# Substitutions in a nanobody against RuvC

Target, crossover junction endodeoxyribonuclease RuvC: MVILGIDPGTATTGYGVVETTPKLTWAAHGTIDTPKNKPAKDRLLLLEQGLRQLFKKYRPDLLCVERLYFFKNAKTALPVSEAKGVVLLVAAHTNVSLREFTPLQAKMAVTGYGKAQKIQVQRMVQQILGLTALPRPDDAADALALAIAGSVLTRSGK

Starting nanobody, numbered sequentially along the chain: ELQLVESGGGLVQAGGSLTVSCAASGRTSSIYFIGWSRQAPGKERELVAGIVLERYILYADSVKGRFTISRDNAKNTLYLQMNSLKPEDTAMYYCAANELTPDDDYDFEFVQYWGQGTQVTVSG

Backbone model:
């Protein structure tokens, strides 16, 4: 099973790809970047195009996306929500299975400890996936954590 | 229910070694995370070491190279070998475990199962 994790953002969307069989292994990670000097409609189009390229290349069976919380600052919440909307639309068009995870659920899946520090999460992602260095940038590491959560939490059949 | 019982704590000189154990009983087949946290007087609990997915090992930076976590699956027992002990390692050491649970109702940051703890005191 191929799992794509997505950490949506307006300027930077993180992605991580893992394969679950015969064992959980890394396939790819990185970012889809959009220029700040472009109108929102053009940035969202670039995001959609980047996501479609990922789907074509890796053909994921499961998409894992960060679940949004209520935000106290509408300025940061709206752009993230727009980026996530594009992710959801691409998922719908490709008819891929979707799971959403909170940041805490992803952290728990990777470390088993909800108060783990960000660096501990990244070290655990590195160890679980057999990476030679810490996954970078942070958005890609977060996306890999979401993909790991998908691999673990879908095993239970819940 | 899953039960965790620690043992092996005690008083030890700085630079010395000590092994603490955690015996797990009950519903042990569902354990996703098992590990050690510690709490020094006046401080928050901190993760010391853990085993995730029965094989991936996590250590706190403060104990890397000095502490070794291991598990005997036949005995359902978790061990923490502590070497080169420092006075700063003085704390109550708790065994901790989480089951695999995708349910949002259990979306807490906390450990699901704690032992009662075993005291480790490093003098000198």
């Amino acid at each position: 099973m191929v799992i794509l994790g997505i950490d949506p953002g307006t300027a930077t969307t993180g992605y991580g790809v893992v394969e679950t069989t015969p064992k959980l292994t890394w396939a790819a990670h990185g970012t889809i970047d959009t220029p700040k000097n472009k109108p929102a409609k053009d940035r969202l189009l670039l995001l959609e195009q980047g996501l479609r390229q990922l789907f074509k290349k890796y053909r994921p069976d499961l998409l894992c996306v960060e679940r949004l919380y209520f935000f106290k600052n509408a300025k940061t919440a709206l752009p993230v929500s727009e980026a996530k909307g594009v992710v959801l639309l691409v998922a719908a068009h490709t008819n891929v299975s979707l799971r959403e995870f909170t940041p805490l659920q992803a952290k728990m899946a990777v470390t088993g400890y909800g108060k783990a520090q960000k660096i501990q999460v990244q070290r655990m992602v590195q160890q679980i996936l057999g990476l030679t260095a810490l996954p970078r940038p942070d958005d890609a590491a977060d996306a890999l954590a979401l993909a790991i959560a998908g691999s673990v939490l879908t095993r239970s059949g819940k | 229910e899953l039960q965790l019982v620690e043992s092996g704590g005690g008083l030890v000189q700085a630079g010395g070694s000590l092994t603490v154990s955690c015996a797990a009983s009950g519903r042990t087949s569902s354990i996703y995370f098992i590990g050690w946290s510690r709490q020094a007087p006046g401080k928050e609990r901190e993760l010391v070491a853990g085993i995730v997915l029965e094989r991936y090992i996590l250590y706190a930076d403060s104990v890397k190279g000095r502490f070794t976590i291991s598990r005997d699956n036949a005995k359902n027992t978790l061990y923490l070998q502590m070497n080169s002990l420092k006075p700063e390692d003085t704390a109550m050491y708790y065994c901790a475990a989480n089951e695999l649970t995708p349910d949002d109702d259990y979306d807490f940051e906390f450990v699901q199962y704690w032992g009662q703890g075993t005291q480790v005191t490093v003098s000198g």

All structures and outcomes here came from computation, not from measurement.

## Step 1: L58->F and F108->S

Predicted binding after L58->F and F108->S was worse than that of the starting design. In the binder, L58 of CDR2 had rested against target helix residues Q120 and M124, while F108 of CDR3 had grazed target L104 and M108. The variant could not be placed reliably, so neither substitution could be singled out. Both were dropped.

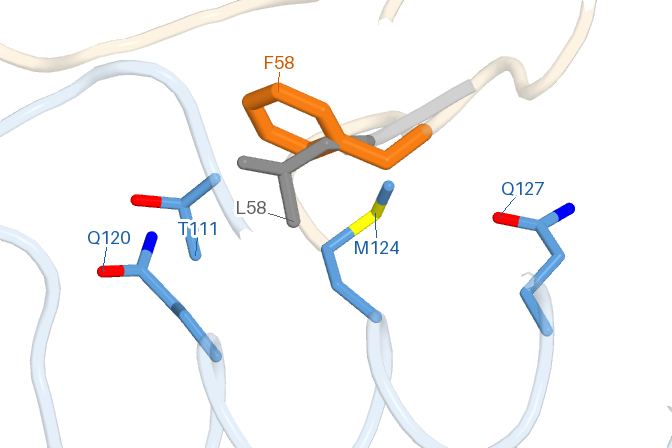
L58->F near target T111, Q120, M124 and Q127, with the old side chain gray, the new one orange and target residues blue. Throughout, dashed lines are the polar contacts of just the one model drawn; the discussion ignores those that don't recur across predictions.

## Step 2: F33->L and Y56->S

The binder carrying F33->L and Y56->S was predicted to fall far short of the starting design. F33 in CDR1 had covered target G112, and Y56 in CDR2 had lain against target Q127 and I128. No dependable pose emerged. Serine may have been too small to cover that helical patch, though its effect was not isolated. The starting design stayed.

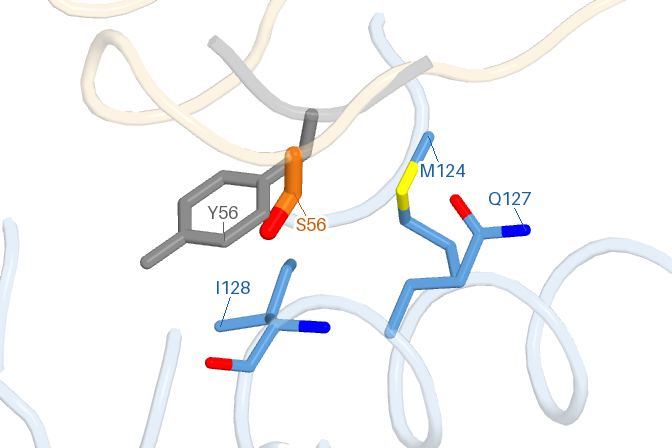
Y56->S beside target M124, Q127 and I128.

## Step 3: L53->R

With L53->R, the binder was predicted to grip the target far better. This CDR2 leucine had leaned on target V152, whereas arginine brushed target L24, I128, I148 and V152. Elsewhere, binder F33, Y56 and N98 gained packing with target Y113, M124 and M108, respectively. Since arginine's own contacts were light, its flexible side chain perhaps helped by letting the surrounding loops settle. R53 was carried forward.

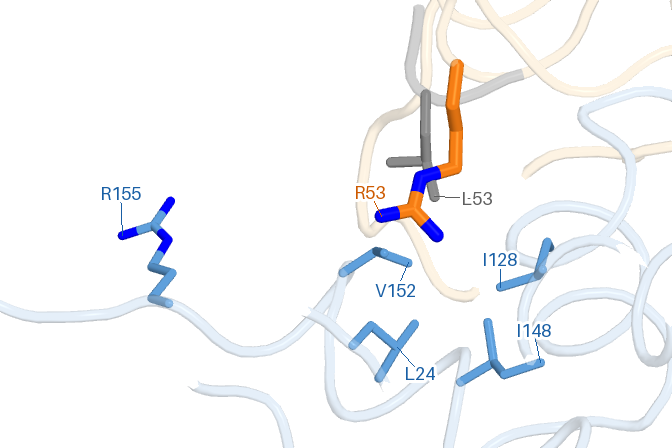
L53->R among target L24, I128, I148, V152 and R155.

## Step 4: P102->V

The prediction marked P102->V as probably neutral relative to the best design so far. In CDR3, valine pressed against target L153, which proline had only skimmed, but binder L100 lost its packing with target M108. One hydrophobic contact may simply have replaced another. Proline stayed.

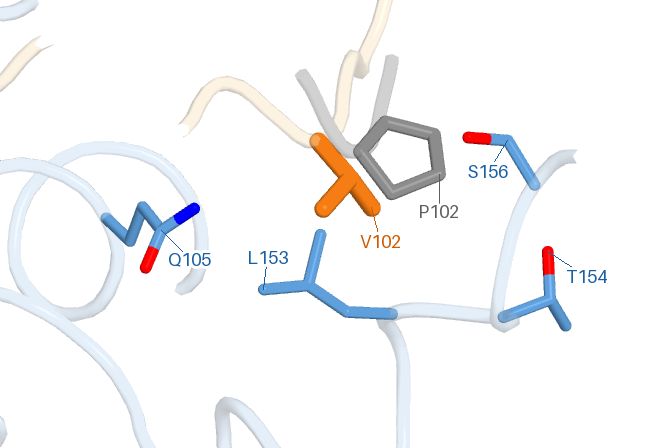
P102->V near target Q105, L153, T154 and S156.

## Step 5: V52->L and F108->Y

V52->L and F108->Y, placed in the best design so far, left predicted binding about where it was. The larger leucine in CDR2 kept valine's contacts with target T111 and M124 and added target V110. Tyrosine kept phenylalanine's contact with target M108 but lost target L104, and binder L100 again came away from target M108. Gains and losses plausibly cancelled, and the pair was set aside.

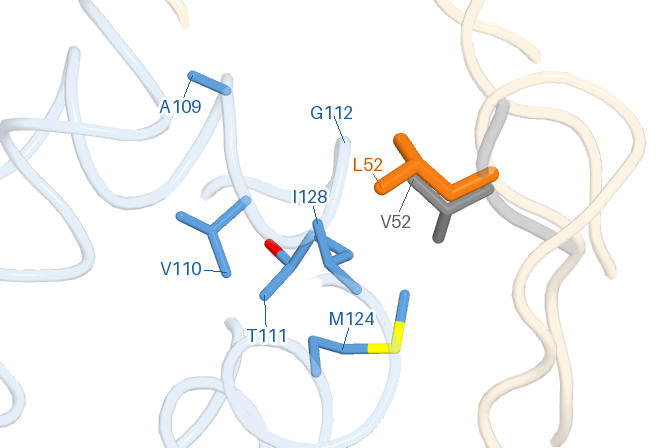
V52->L among target V110, T111, M124 and their neighbours.

## Step 6: L58->Y and Y59->F

Computed binding after L58->Y and Y59->F was far worse than that of the best design so far. Binder L58 had fitted against target T111, Q120 and M124. Tyrosine engaged only target Q120, although it added a hydrogen bond there. Binder position 59 lost its faint contact with that glutamine, and binder F33 lost target Y113.

As in step 1, an aromatic ring at 58 accompanied a loss, suggesting that leucine suited this surface better, though neither step isolated it. Both substitutions were dropped.

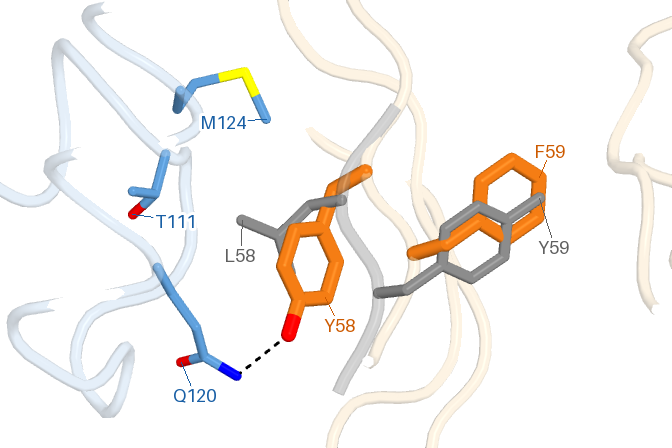
L58->Y and Y59->F beside target T111, Q120 and M124.

## Step 7: F33->I and L100->I

Carrying F33->I and L100->I, the binder underperformed the best design so far by a wide predicted margin. Binder F33 had contacted target G112 and Y113, and L100 in CDR3 had nestled among target M108, V152 and L153. Isoleucine branches closer to the backbone and may have fitted poorly despite being hydrophobic, but there was no trustworthy pose to check this against. Neither was kept.

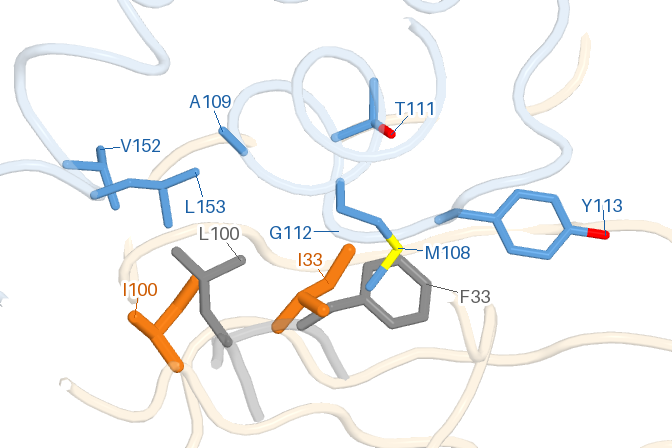
L100->I and F33->I with target M108, G112, Y113, V152 and L153.

## Step 8: L100->P and E109->Y

With L100->P and E109->Y, the modelled grip was far worse than in the best design so far. Binder E109 had only brushed target G114 and K115, while binder L100 had occupied the hydrophobic patch of target M108, V152 and L153. Proline could have uncovered that patch and distorted CDR3, although the variant's placement was too uncertain to tell. The pair was discarded.

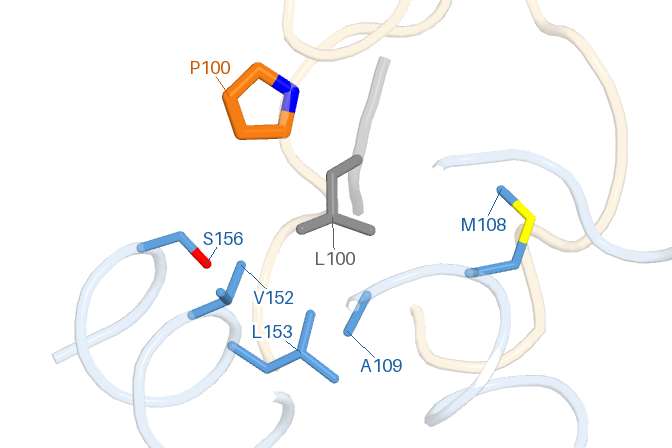
L100->P near target M108, A109, V152 and L153.

## Step 9: N98->S and V111->I

The prediction marked N98->S with V111->I as probably a far worse binder than the best design so far. In CDR3, N98 had touched target M108 and hydrogen-bonded to the backbone of target G112, and V111 had sat against target Y113. Without a reliable pose, a lost hydrogen bond could not be distinguished from crowding by isoleucine. Neither substitution went forward.

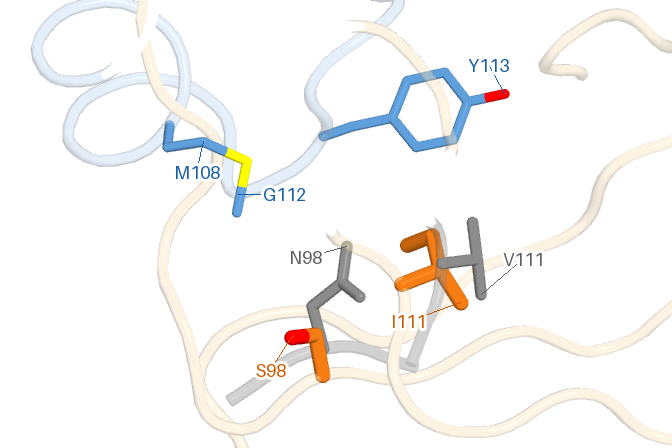
N98->S and V111->I, laid onto the earlier design's pose, near target M108, G112 and Y113.

## Step 10: P102->T and F108->Y

P102->T and F108->Y, introduced into the best design so far, shifted predicted binding favorably. Threonine made fuller contact with target L153 than proline had. Tyrosine gave up phenylalanine's packing with target L104 and M108 and found no steady partner. These contacts did not explain the gain, since valine had also reached target L153 in step 4 without benefit. Both substitutions were carried forward.

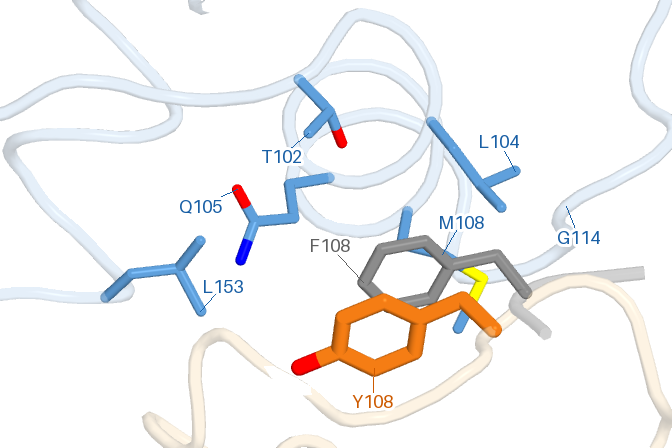
F108->Y with target L104, Q105, M108 and L153.

## Step 11: Y32->V and D107->F

Predicted binding after Y32->V and D107->F was far worse than that of the best design so far. Y32 in CDR1 had lain against target A109 and G112 and hydrogen-bonded to the alanine's backbone. Valine, shorter and without a hydroxyl, only grazed target G112. Binder position 107 skimmed target L104 before and after, so losing tyrosine seemed the likelier cause. Both were dropped.

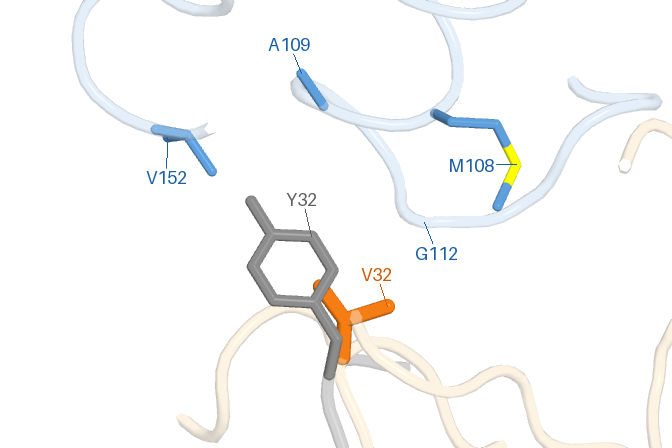
Y32->V beside target M108, A109, G112 and V152.

## Step 12: F33->A and N98->A

The binder carrying F33->A and N98->A was predicted to outperform the best design so far. Both alanines made only light contacts, giving up F33's packing with target G112 and Y113 and N98's hydrogen bond to target G112. The pose shifted: binder framework residue L47 gained packing and a backbone hydrogen bond with target Q120, and binder V52 reached target V110. Binder K64 moved away from the like charge of target R123, while binder Y32 and Y56 lost target G112 and M124, respectively.

Smaller side chains apparently allowed better seating overall. The pair was kept.

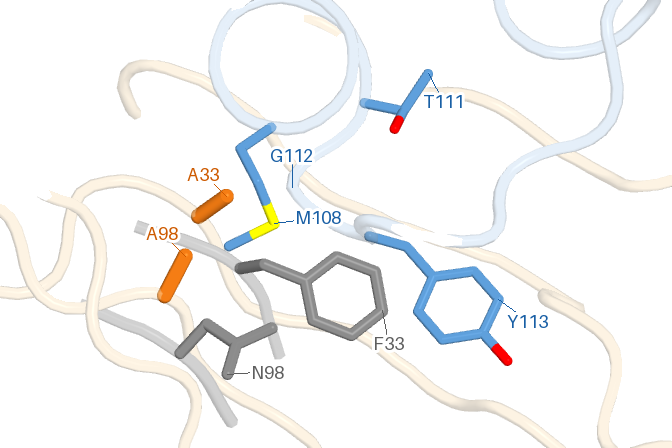
N98->A and F33->A near target M108, T111, G112 and Y113.

## Step 13: A33->N and R53->S

With A33->N and R53->S, the binder was expected to hold the target less well than the best design so far. Asparagine sat more closely against target G112, but serine lost arginine's hydrogen bond to target S151 and made no lasting contact. Binder L47 and Y106 also lost their bonds to target Q120 and R99, respectively. New contacts through binder L58, D107 and Y108 seemingly did not compensate. A33 and R53 stayed.

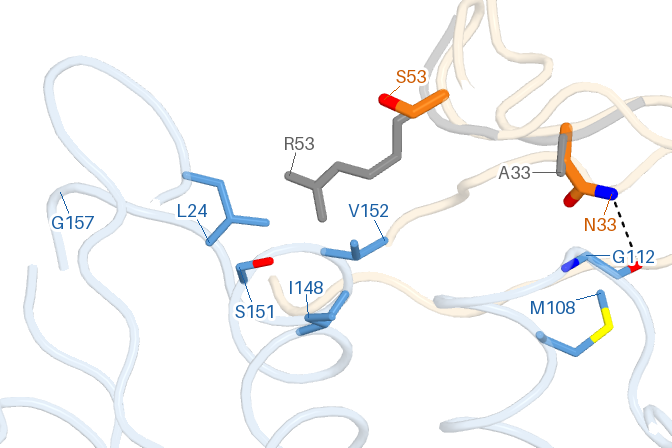
R53->S and A33->N with target L24, G112, I148, S151 and V152.

## Step 14: T102->P and Y106->G

The prediction marked T102->P with Y106->G as probably a better binder than the best design so far. The restored proline lost threonine's light touch on target L153. Glycine lost tyrosine's backbone hydrogen bond to target R99 and merely brushed target R155.

The gains lay next door. Binder D107 added packing with target R99 and a hydrogen bond to the backbone of target R155. Binder Y108 left target F101 and A149 and bonded, backbone to backbone, with target L153. Glycine's flexibility may have permitted this rearrangement, outweighing the loss of binder R53's bond to target S151. Both substitutions were carried forward.

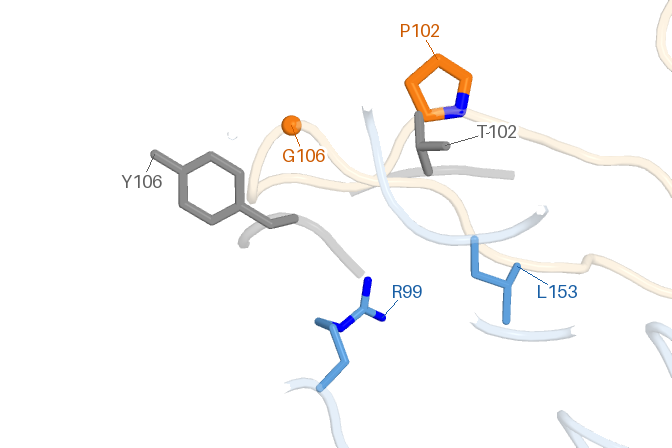
Y106->G and T102->P near target R99 and L153.

## Step 15: L100->D and D107->N

L100->D and D107->N, placed in the best design so far, shifted predicted binding sharply for the worse. Binder D107 had formed salt bridges with target R99 and K158, whereas neutral asparagine scarcely reached target R99. Binder D100 kept leucine's contact with target V152 and added a salt bridge to target R155. Binder Y32 moved its hydrogen bond from target A109 to M108, and binder V52 lost target V110.

The new salt bridge presumably could not repay the lost ones, and a charge beside a hydrophobic patch may have added to the cost. Neither substitution was kept.

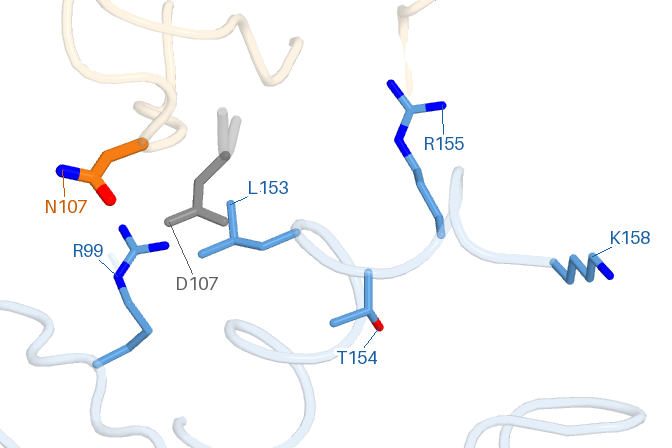
D107->N among target R99, L153, R155 and K158.

## The resulting design

The best design overall came from step 14 and was predicted to bind far better than the start, differing from it by F33->A, L53->R, N98->A, Y106->G and F108->Y.

Final sequence: ELQLVESGGGLVQAGGSLTVSCAASGRTSSIYAIGWSRQAPGKERELVAGIVRERYILYADSVKGRFTISRDNAKNTLYLQMNSLKPEDTAMYYCAAAELTPDDDGDYEFVQYWGQGTQVTVSG

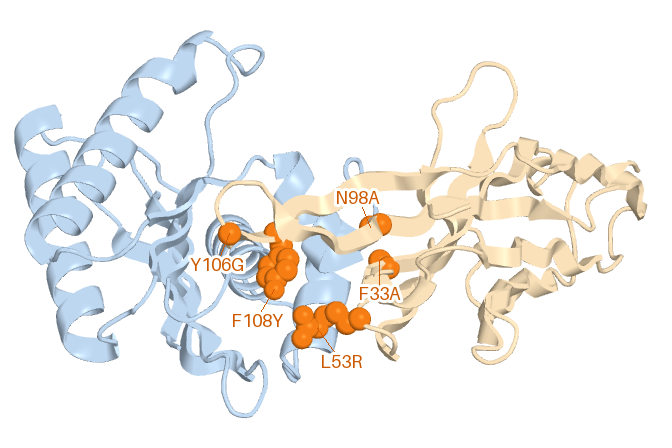
The whole final complex, with the target pale blue, the binder pale orange and side chains that differ from the start as orange spheres.

## What the predictions favored

On the target surface formed by V110, T111, Q120, M124, Q127 and I128, the predictions favored aliphatic side chains at binder 52 and 58 and tyrosine at 56, supported by backbone hydrogen bonds from binder L47 and I57. Arginine over leucine at binder 53 was the only gain traced to a single substitution.

Around target M108, A109, V152 and L153, they favored hydrophobic cover from binder L100 and F110, with Y32 and Y108 bonding to the target backbone. Binder Q112 bonded to target G112, and binder L47 and W114 met target Y113. Acidic residues suited the basic sites, with binder D61 facing target R123 and binder D107 facing target R99 and K158.

Small residues were favored where they seemed to let the binder settle: paired alanines at 33 and 98, and glycine at 106 with proline at 102. Binder changes to avoid, each seen only alongside another substitution, included aromatic rings at 58, shrinking Y32, R53 or Y56, replacing L100, and removing the charge of D107.